# Mutational Analysis of a Minibinder against Adenylate Cyclase 2

The target was adenylate cyclase 2 from Tissierellia, possibly a single domain of the full protein. Adenylate cyclases convert ATP into cyclic AMP.

Target sequence: MEKELECKVFTDDFNALMDKAIEMGAKMIAHEIQDNILIESNDFDLINNSDYLRIRITEDIFNNKTKKYLTYKKRINDTNVRHYDEYTIEFDNEENLKQILRFVKLDKQSSSKKERKSFEFMGARLDFDRWDKDFYPYPYLEIEVKNEEHLTQIINKLGIRKDQISTESISELRLKLQEN

The site combined two surfaces. One was a strongly charged sheet, where Arg54, Arg56, Lys73 and Lys114 lay among acidic residues such as Glu40, Glu86 and Glu144. The other was helical and greasier, with Leu151, Ile155 and Leu175 exposed beside Lys162. The starting binder had 71 residues: a short leading loop, then three helices, the second of which began with a run of aspartates.

Starting binder sequence: QDDFFSPADLQDLFARIRARRQERAARGLPPSPRRSDDDDDDDNADFRRRMRAAGAKTPAEYVRLLREQQQ

Predicted structure:
Amino acid sequence: MEKELECKVFTDDFNALMDKAIEMGAKMIAHEIQDNILIESNDFDLINNSDYLRIRITEDIFNNKTKKYLTYKKRINDTNVRHYDEYTIEFDNEENLKQILRFVKLDKQSSSKKERKSFEFMGARLDFDRWDKDFYPYPYLEIEVKNEEHLTQIINKLGIRKDQISTESISELRLKLQEN
Amino acid sequence: QDDFFSPADLQDLFARIRARRQERAARGLPPSPRRSDDDDDDDNADFRRRMRAAGAKTPAEYVRLLREQQQ
């Protein structure tokens, strides 16, 4: 509701851009390590192949909080709309949960980790993201702003060039990496 | 050639952002995600479903198949 627009910024000098933002008054509000674990089986597909099951573990080392969630996403078939219903529980013991899942043949557990350093800057949210190299090798800044004029102010203040900006999702960016 | 945004460059950027928001609305998603991670997970699941339907076992194989169909 507060932030209406977002885009991604790619740079050869990820740390320098972060340092520049900090020097200009950006204040850290979170530092998260997020582990996304897709749960599948080597033996069978889920009853509905459009659904997915995941574990998400988020450790916020800035705020000293850890959240561990198990989520089943149920695809709702709608000719006009793609969406999922979500069934989520929080849990404490990740090792036991993973092992329980293995015992019932949900043994293909694929981890993708992301580090996110989040800042407040001139009313905008700046998220500096770095994935595991195998998932996506290029770190980026995600800028979340109120509106178009706000985005222009942030772009100009940080000296972001037009060839550095992307409006694509991480999934679209990963697909482009697979192209030869 | 110019590194900075011209007024035309900004209008192009904003048009791309608006198009993205329209796409999200067509998918029943909020205009801007509260946390983009959920959208990324949903997109990844959708991608794997399409990949399996095409008979591909890897993303690279799927992308190759899509290129062949375009030609």

All structures and binding effects described here were computed; none was measured. Each mutant was compared with the best design so far, called the template.

## D3L, A53P and A60S

Asp3, in the binder's leading loop, lay against the target's Arg161 and paired backbone to backbone with Lys162. Ala53, in helix 2, had no steady contact, and Ala60, in helix 3, only grazed Gln178. The swaps brought in leucine, proline and serine. Binding was predicted to stay essentially unchanged, so the template was kept. Leu3 preserved both contacts of Asp3, which suggests that the backbone mattered more here than the side chain. Pro53 and Ser60 found no steady partner.

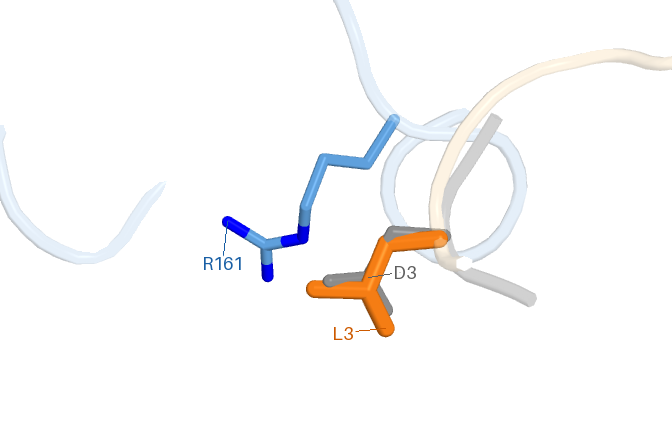
Close-up of D3L, with the old side chain in gray, the new one in orange and the target's Arg161 in blue. Dashes in these pictures mark polar contacts in a single prediction; the discussion ignores those that don't recur across predictions.

## F4Y and P59L

Phe4, in the leading loop, made slight contact with the target's Lys162. Pro59, at the start of helix 3, rested on Gln178. Tyrosine and leucine replaced them. This mutant was predicted to strengthen binding, and both swaps entered the template. Tyr4 now lay against Arg161, while Leu59 reached Arg174 and Leu175 as well as Gln178. The broader contact probably helped, although the two swaps were not separated.

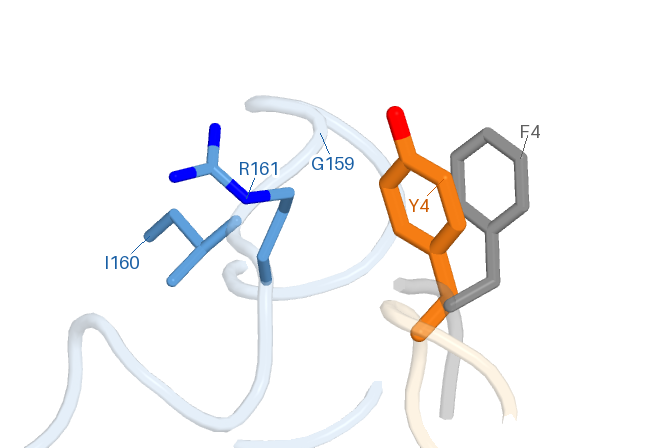
Close-up of F4Y near the target's Gly159, Ile160 and Arg161.

## A25R, R35M and D43I

Ala25, in helix 1, formed a backbone hydrogen bond to the target's Arg82. Arg35, in the loop before helix 2, touched Gln34 lightly, and Asp43, in helix 2, hydrogen-bonded to Ser169 and Ser171. Arginine, methionine and isoleucine took their places. The mutant was predicted to weaken binding, and the template stood. Arg25 lost its contact, Met35 lay against Glu32 and Arg116, and Ile43 covered Phe135, Ile170 and Ser171. Ile43 could not replace the hydrogen bonds to the serines, a plausible part of the loss.

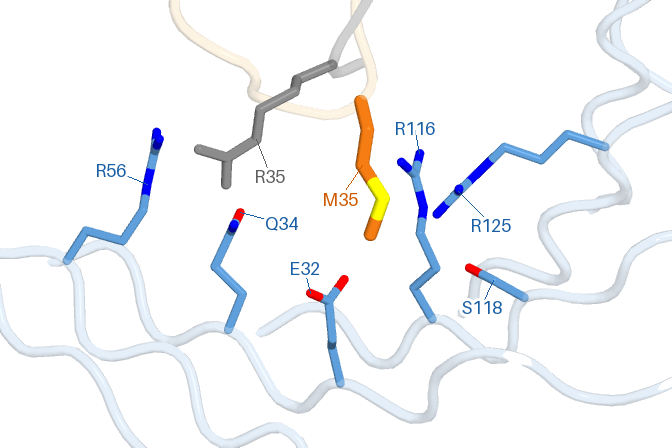
Close-up of R35M among the target's Glu32, Gln34, Arg116 and Arg125.

## D41H and R48W

Both residues sat in helix 2. Asp41 formed salt bridges with the target's Arg54 and Arg56 and touched Asn36 and Tyr52. Arg48 paired with Glu40, hydrogen-bonded to Ser110 and lay over Leu38, with Lys108 nearby. The swaps introduced histidine and tryptophan. Weaker binding was predicted, and neither swap was kept. His41 held only Asn36, and Trp48 had no steady contact. Tryptophan carries no charge to offer Glu40, which may explain part of the result.

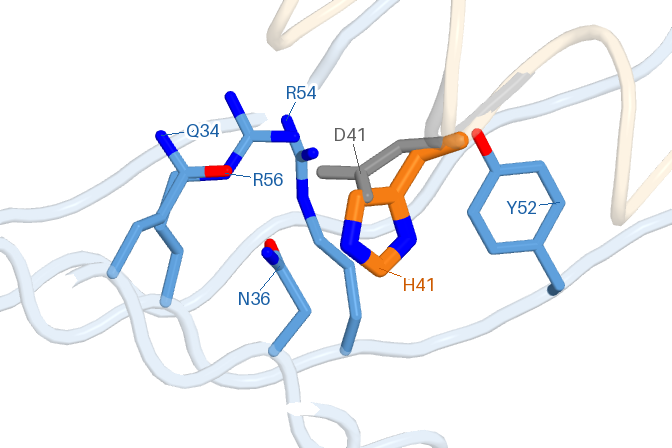
Close-up of D41H beside the target's Asn36, Tyr52, Arg54 and Arg56.

## L13W, F14L and D40Q

In helix 1, Leu13 sat against the target's Ile165 and Phe14 against Glu148 and Leu151. In helix 2, Asp40 formed a salt bridge with Lys114, with Asp129 close by. Tryptophan, leucine and glutamine were substituted. The mutant was predicted to weaken binding greatly, leaving the template as it was. The model gave no dependable placement of the binder, so the new contacts could not be read and no single swap could be blamed.

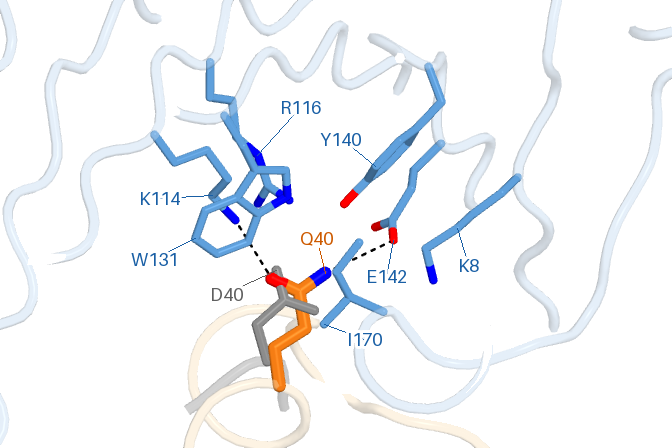
Close-up of D40Q near the target's Lys114, Trp131 and Ile170.

## D3P, S32N and D41V

Asp3 still held the target's Arg161 and Lys162. Ser32, in the loop after helix 1, brushed Glu6, and Asp41 bridged to Arg54 and Arg56 while touching Asn36 and Tyr52. Proline, asparagine and valine replaced them. The mutant was predicted to strengthen binding, and all three swaps were carried forward. Pro3 kept both earlier contacts, and Asn32 grazed Glu4. Val41 gave up its salt bridges but stayed against Asn36 and Tyr52, where a nonpolar side chain plausibly suits the tyrosine ring.

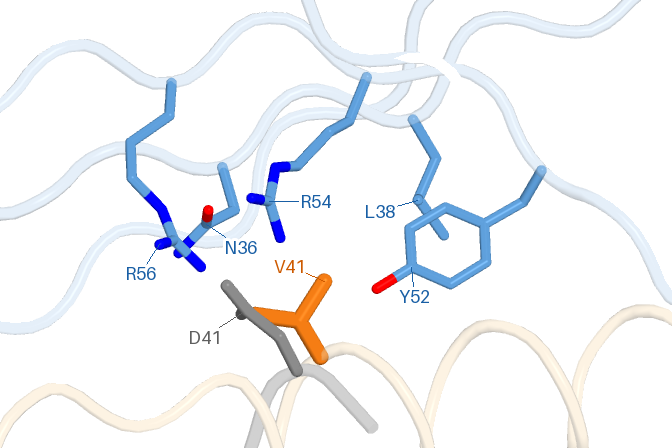
Close-up of D41V by the target's Asn36, Tyr52, Arg54 and Arg56.

## F14Y and D42M

Phe14 again covered the target's Glu148 and Leu151. Asp42, in helix 2, hydrogen-bonded to Tyr52, formed salt bridges with Lys73 and Arg82, and lay against Tyr84. The swaps were to tyrosine and methionine. Binding was predicted to weaken greatly, and the template did not change. Tyr14 gained hydrogen bonds to Thr152 and the backbone of Glu148 but lost Leu151. Met42 kept only Tyr84. An uncharged side chain between a lysine and an arginine was a likely, though not isolated, cause.

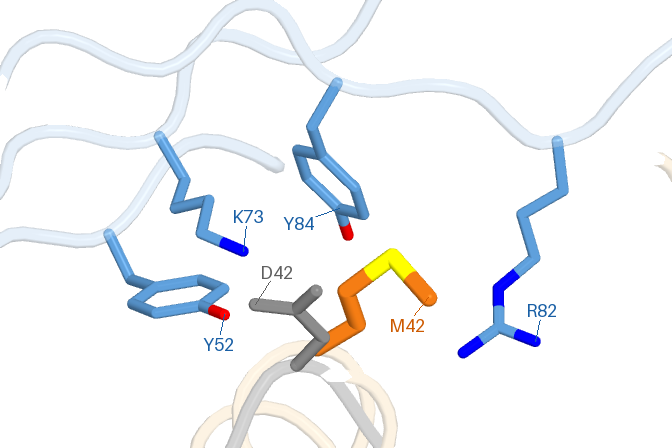
Close-up of D42M among the target's Tyr52, Lys73, Arg82 and Tyr84.

## F5V, D46A and V63L

Phe5, in the leading loop, filled a patch formed by the target's Ile155, Arg161, Lys162 and Ile165. Asp46, in helix 2, bridged to Arg75 and Arg82, and Val63, in helix 3, rested on Gln178. Valine, alanine and leucine were brought in. A large weakening of binding was predicted, and the swaps were dropped. Val5 lost Ile165, Ala46 touched nothing steadily, and Leu63 moved to Leu175 and Leu177. The smaller side chain at position 5 and the missing charge at 46 may both have contributed.

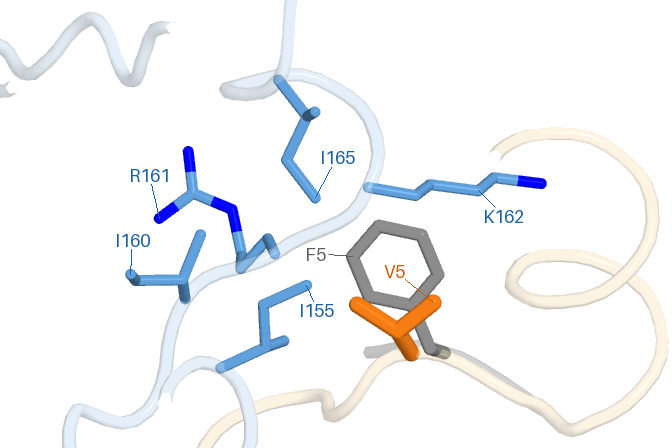
Close-up of F5V against the target's Ile155, Arg161, Lys162 and Ile165.

## D37G, F47L and V63A

Asp37, in the loop before helix 2, had no steady contact. Phe47, in helix 2, lay on the target's Leu175, and Val63 on Gln178. Their replacements were glycine, leucine and alanine. This combination was predicted to strengthen binding and became the template. Gly37 grazed Gln34 and Arg56, while Leu47 and Ala63 kept the contacts of their predecessors. Leu66 of the binder also came to rest on Leu175. The contacts did not show which swap mattered.

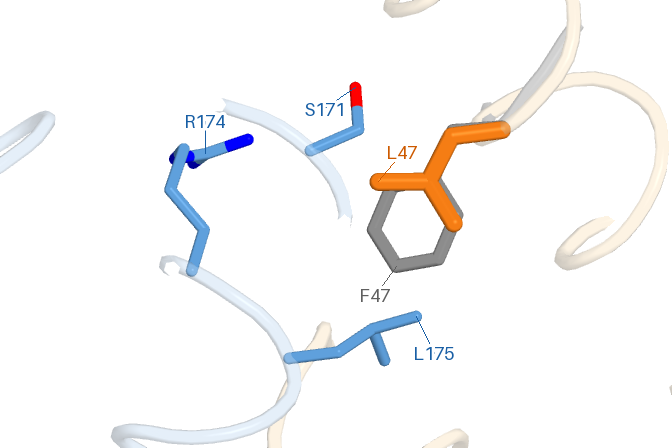
Close-up of F47L near the target's Ser171, Arg174 and Leu175.

## P3L, Q22E and R35P

Pro3 held the target's Arg161 and Lys162, and Gln22, in helix 1, touched nothing steadily. Arg35 formed a salt bridge with Glu144 and lay against Arg125 despite their like charges. Leucine, glutamate and proline were tried. The mutant was predicted to weaken binding, so the template remained. Leu3 repeated the contacts of Pro3, and Glu22 stayed idle. Pro35 gained a backbone hydrogen bond to Arg116 but lost Glu144, for which it had no charge to offer, a plausible source of the loss.

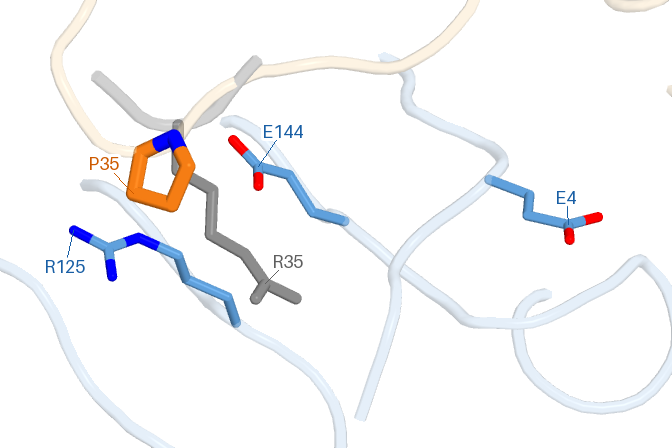
Close-up of R35P with the target's Glu4, Arg125 and Glu144.

## R35Q and D38L

Arg35 was again paired with the target's Glu144. Asp38, at the start of helix 2, formed salt bridges with Arg54, Arg56 and Lys73, with Glu86 nearby. Glutamine and leucine replaced them. Weaker binding was predicted, and both swaps were set aside. Gln35 lost all steady contact, and Leu38 merely lay on Arg56. Both swaps removed a charge that had faced its opposite, which probably accounts for some of the loss.

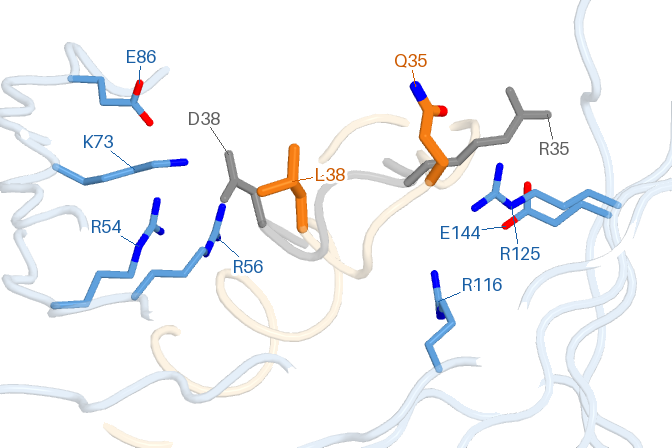
Close-up of R35Q and D38L with the target's Arg54, Arg56, Lys73 and Glu144.

## A45V

Ala45, in helix 2, sat against the target's Leu38 and Tyr52. Valine was the only swap. It was predicted to strengthen binding and was carried forward. Val45 touched the same two residues, and its larger nonpolar side chain probably covered them more fully. With nothing else changed, the gain could be assigned to this position.

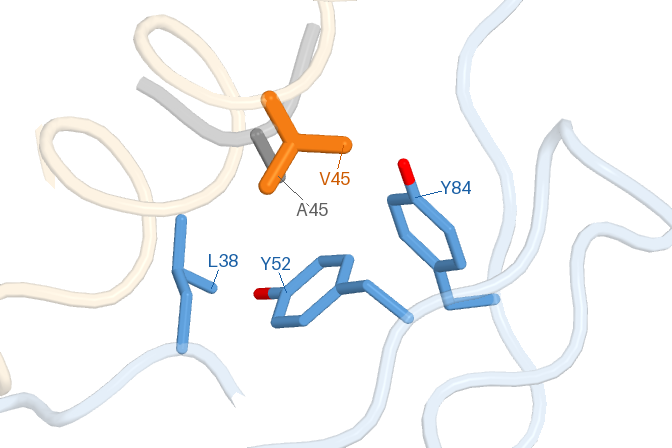
Close-up of A45V with the target's Leu38, Tyr52 and Tyr84.

## P3A, R18E and R35V

Pro3 kept its usual contacts with the target's Arg161 and Lys162. Arg18, in helix 1, formed a salt bridge with Glu148, and Arg35 one with Glu144. Alanine, glutamate and valine took over. The mutant was predicted to weaken binding, and the template was retained. Ala3 changed no contact at its position. Glu18 turned to Lys3, and Val35 had no steady partner. The lost pairings with Glu148 and Glu144 offer a likely but unseparated explanation.

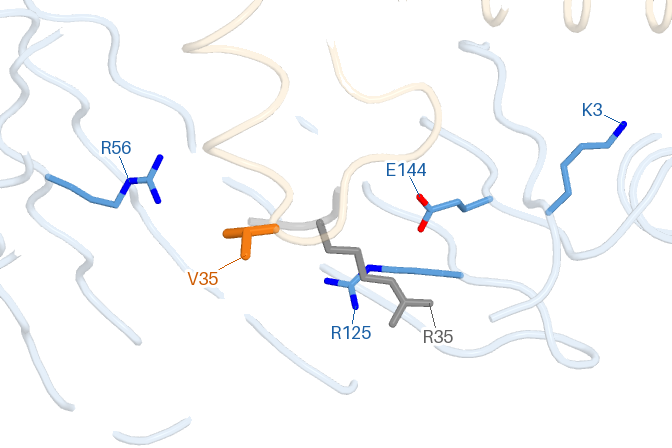
Close-up of R35V near the target's Lys3, Arg56, Arg125 and Glu144.

## D2Y, Y4W and R48P

Asp2, in the leading loop, made a backbone hydrogen bond to the target's Lys162. Tyr4 lay against Gly159, Ile160 and Arg161, and Arg48 paired with Glu40 above Leu38. The swaps were to tyrosine, tryptophan and proline. Binding was predicted to weaken greatly, and none was adopted. Tyr2 had no steady contact, Trp4 only skimmed Lys162, and Pro48 kept Leu38 without Glu40. The bulkier tryptophan perhaps fitted poorly where tyrosine had sat, but the swaps were not tested apart.

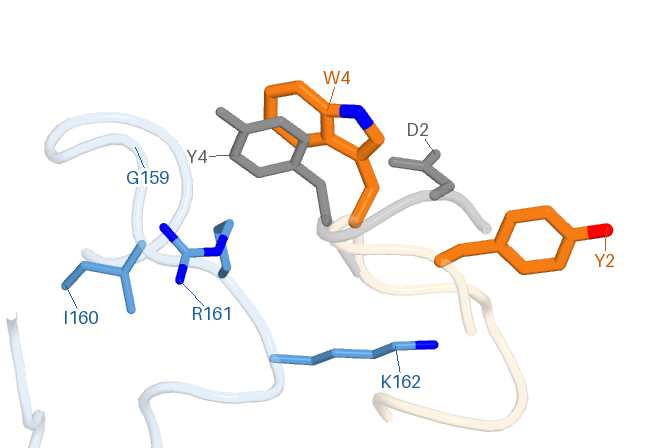
Close-up of D2Y and Y4W around the target's Gly159, Ile160, Arg161 and Lys162.

## D40P and L47W

Asp40 formed a salt bridge with the target's Lys114 and touched Trp131 and Ile170. Leu47 made light contact with Ser171. Proline and tryptophan replaced them. A large weakening was predicted, and the template was unchanged. Pro40 lost every steady contact, whereas Trp47 spread over Ser171, Glu172 and Leu175. The missing charge opposite Lys114 was a plausible cause; the added contact of Trp47 evidently did not compensate.

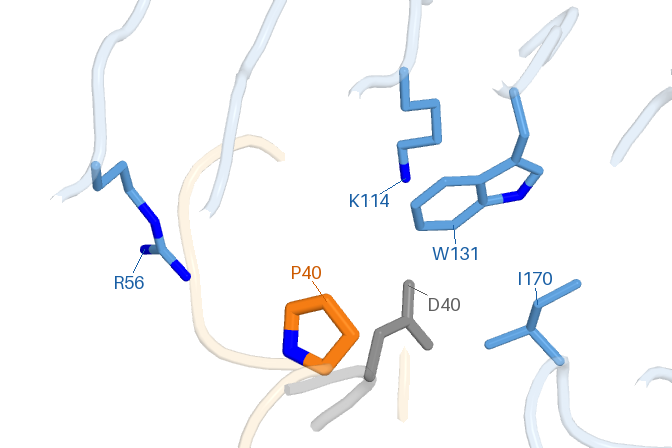
Close-up of D40P by the target's Arg56, Lys114, Trp131 and Ile170.

## The final design

The best design was therefore the template established by A45V. It also carried D3P, F4Y, S32N, D37G, D41V, F47L, P59L and V63A, and was predicted to bind far more strongly than the starting binder.

Final binder sequence: QDPYFSPADLQDLFARIRARRQERAARGLPPNPRRSGDDDVDDNVDLRRRMRAAGAKTLAEYARLLREQQQ

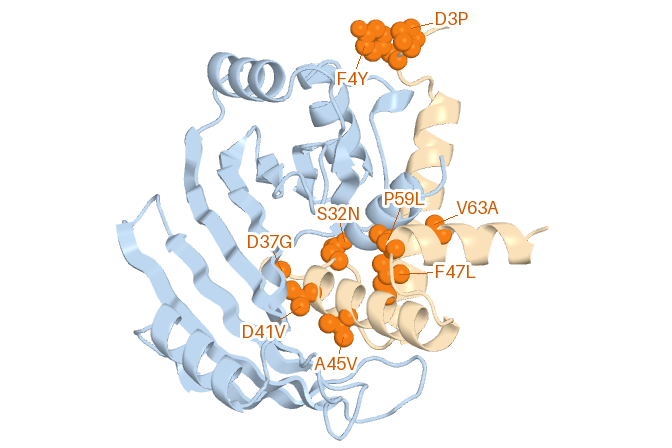
The whole final complex, with the target in pale blue, the binder in pale orange and the side chains that differ from the start as orange spheres.

## What this target wanted from a binder

The predictions favored acidic side chains at positions 38, 40, 42, 43 and 46 of helix 2, facing the target's basic residues and, for Asp43, its serines as well. Every mutant that neutralized one of them was predicted to bind less well, though always alongside other swaps. The acidity was not needed throughout: Val41 and Gly37 both arrived in strengthened mutants. Between the charges, small nonpolar side chains suited Leu38 and Tyr52, most clearly valine at position 45, the only swap tested alone.

Arginine was favored at positions 35 and 48, opposite Glu144 and Glu40. Four replacements at 35 and two at 48 all appeared in weakened mutants, again never alone. Arg18, opposite Glu148, followed the same pattern in its single test.

On the helical surface, the predictions favored keeping Phe5 and Phe14, and placing leucine at 47 and 59 and alanine at 63. Tyrosine was favored at position 4, while position 3 kept its contacts with every residue tried. The patterns to avoid were uncharged side chains where a salt bridge had stood, with position 41 the exception, and tryptophan, which appeared only in weakened mutants at positions 4, 13, 47 and 48.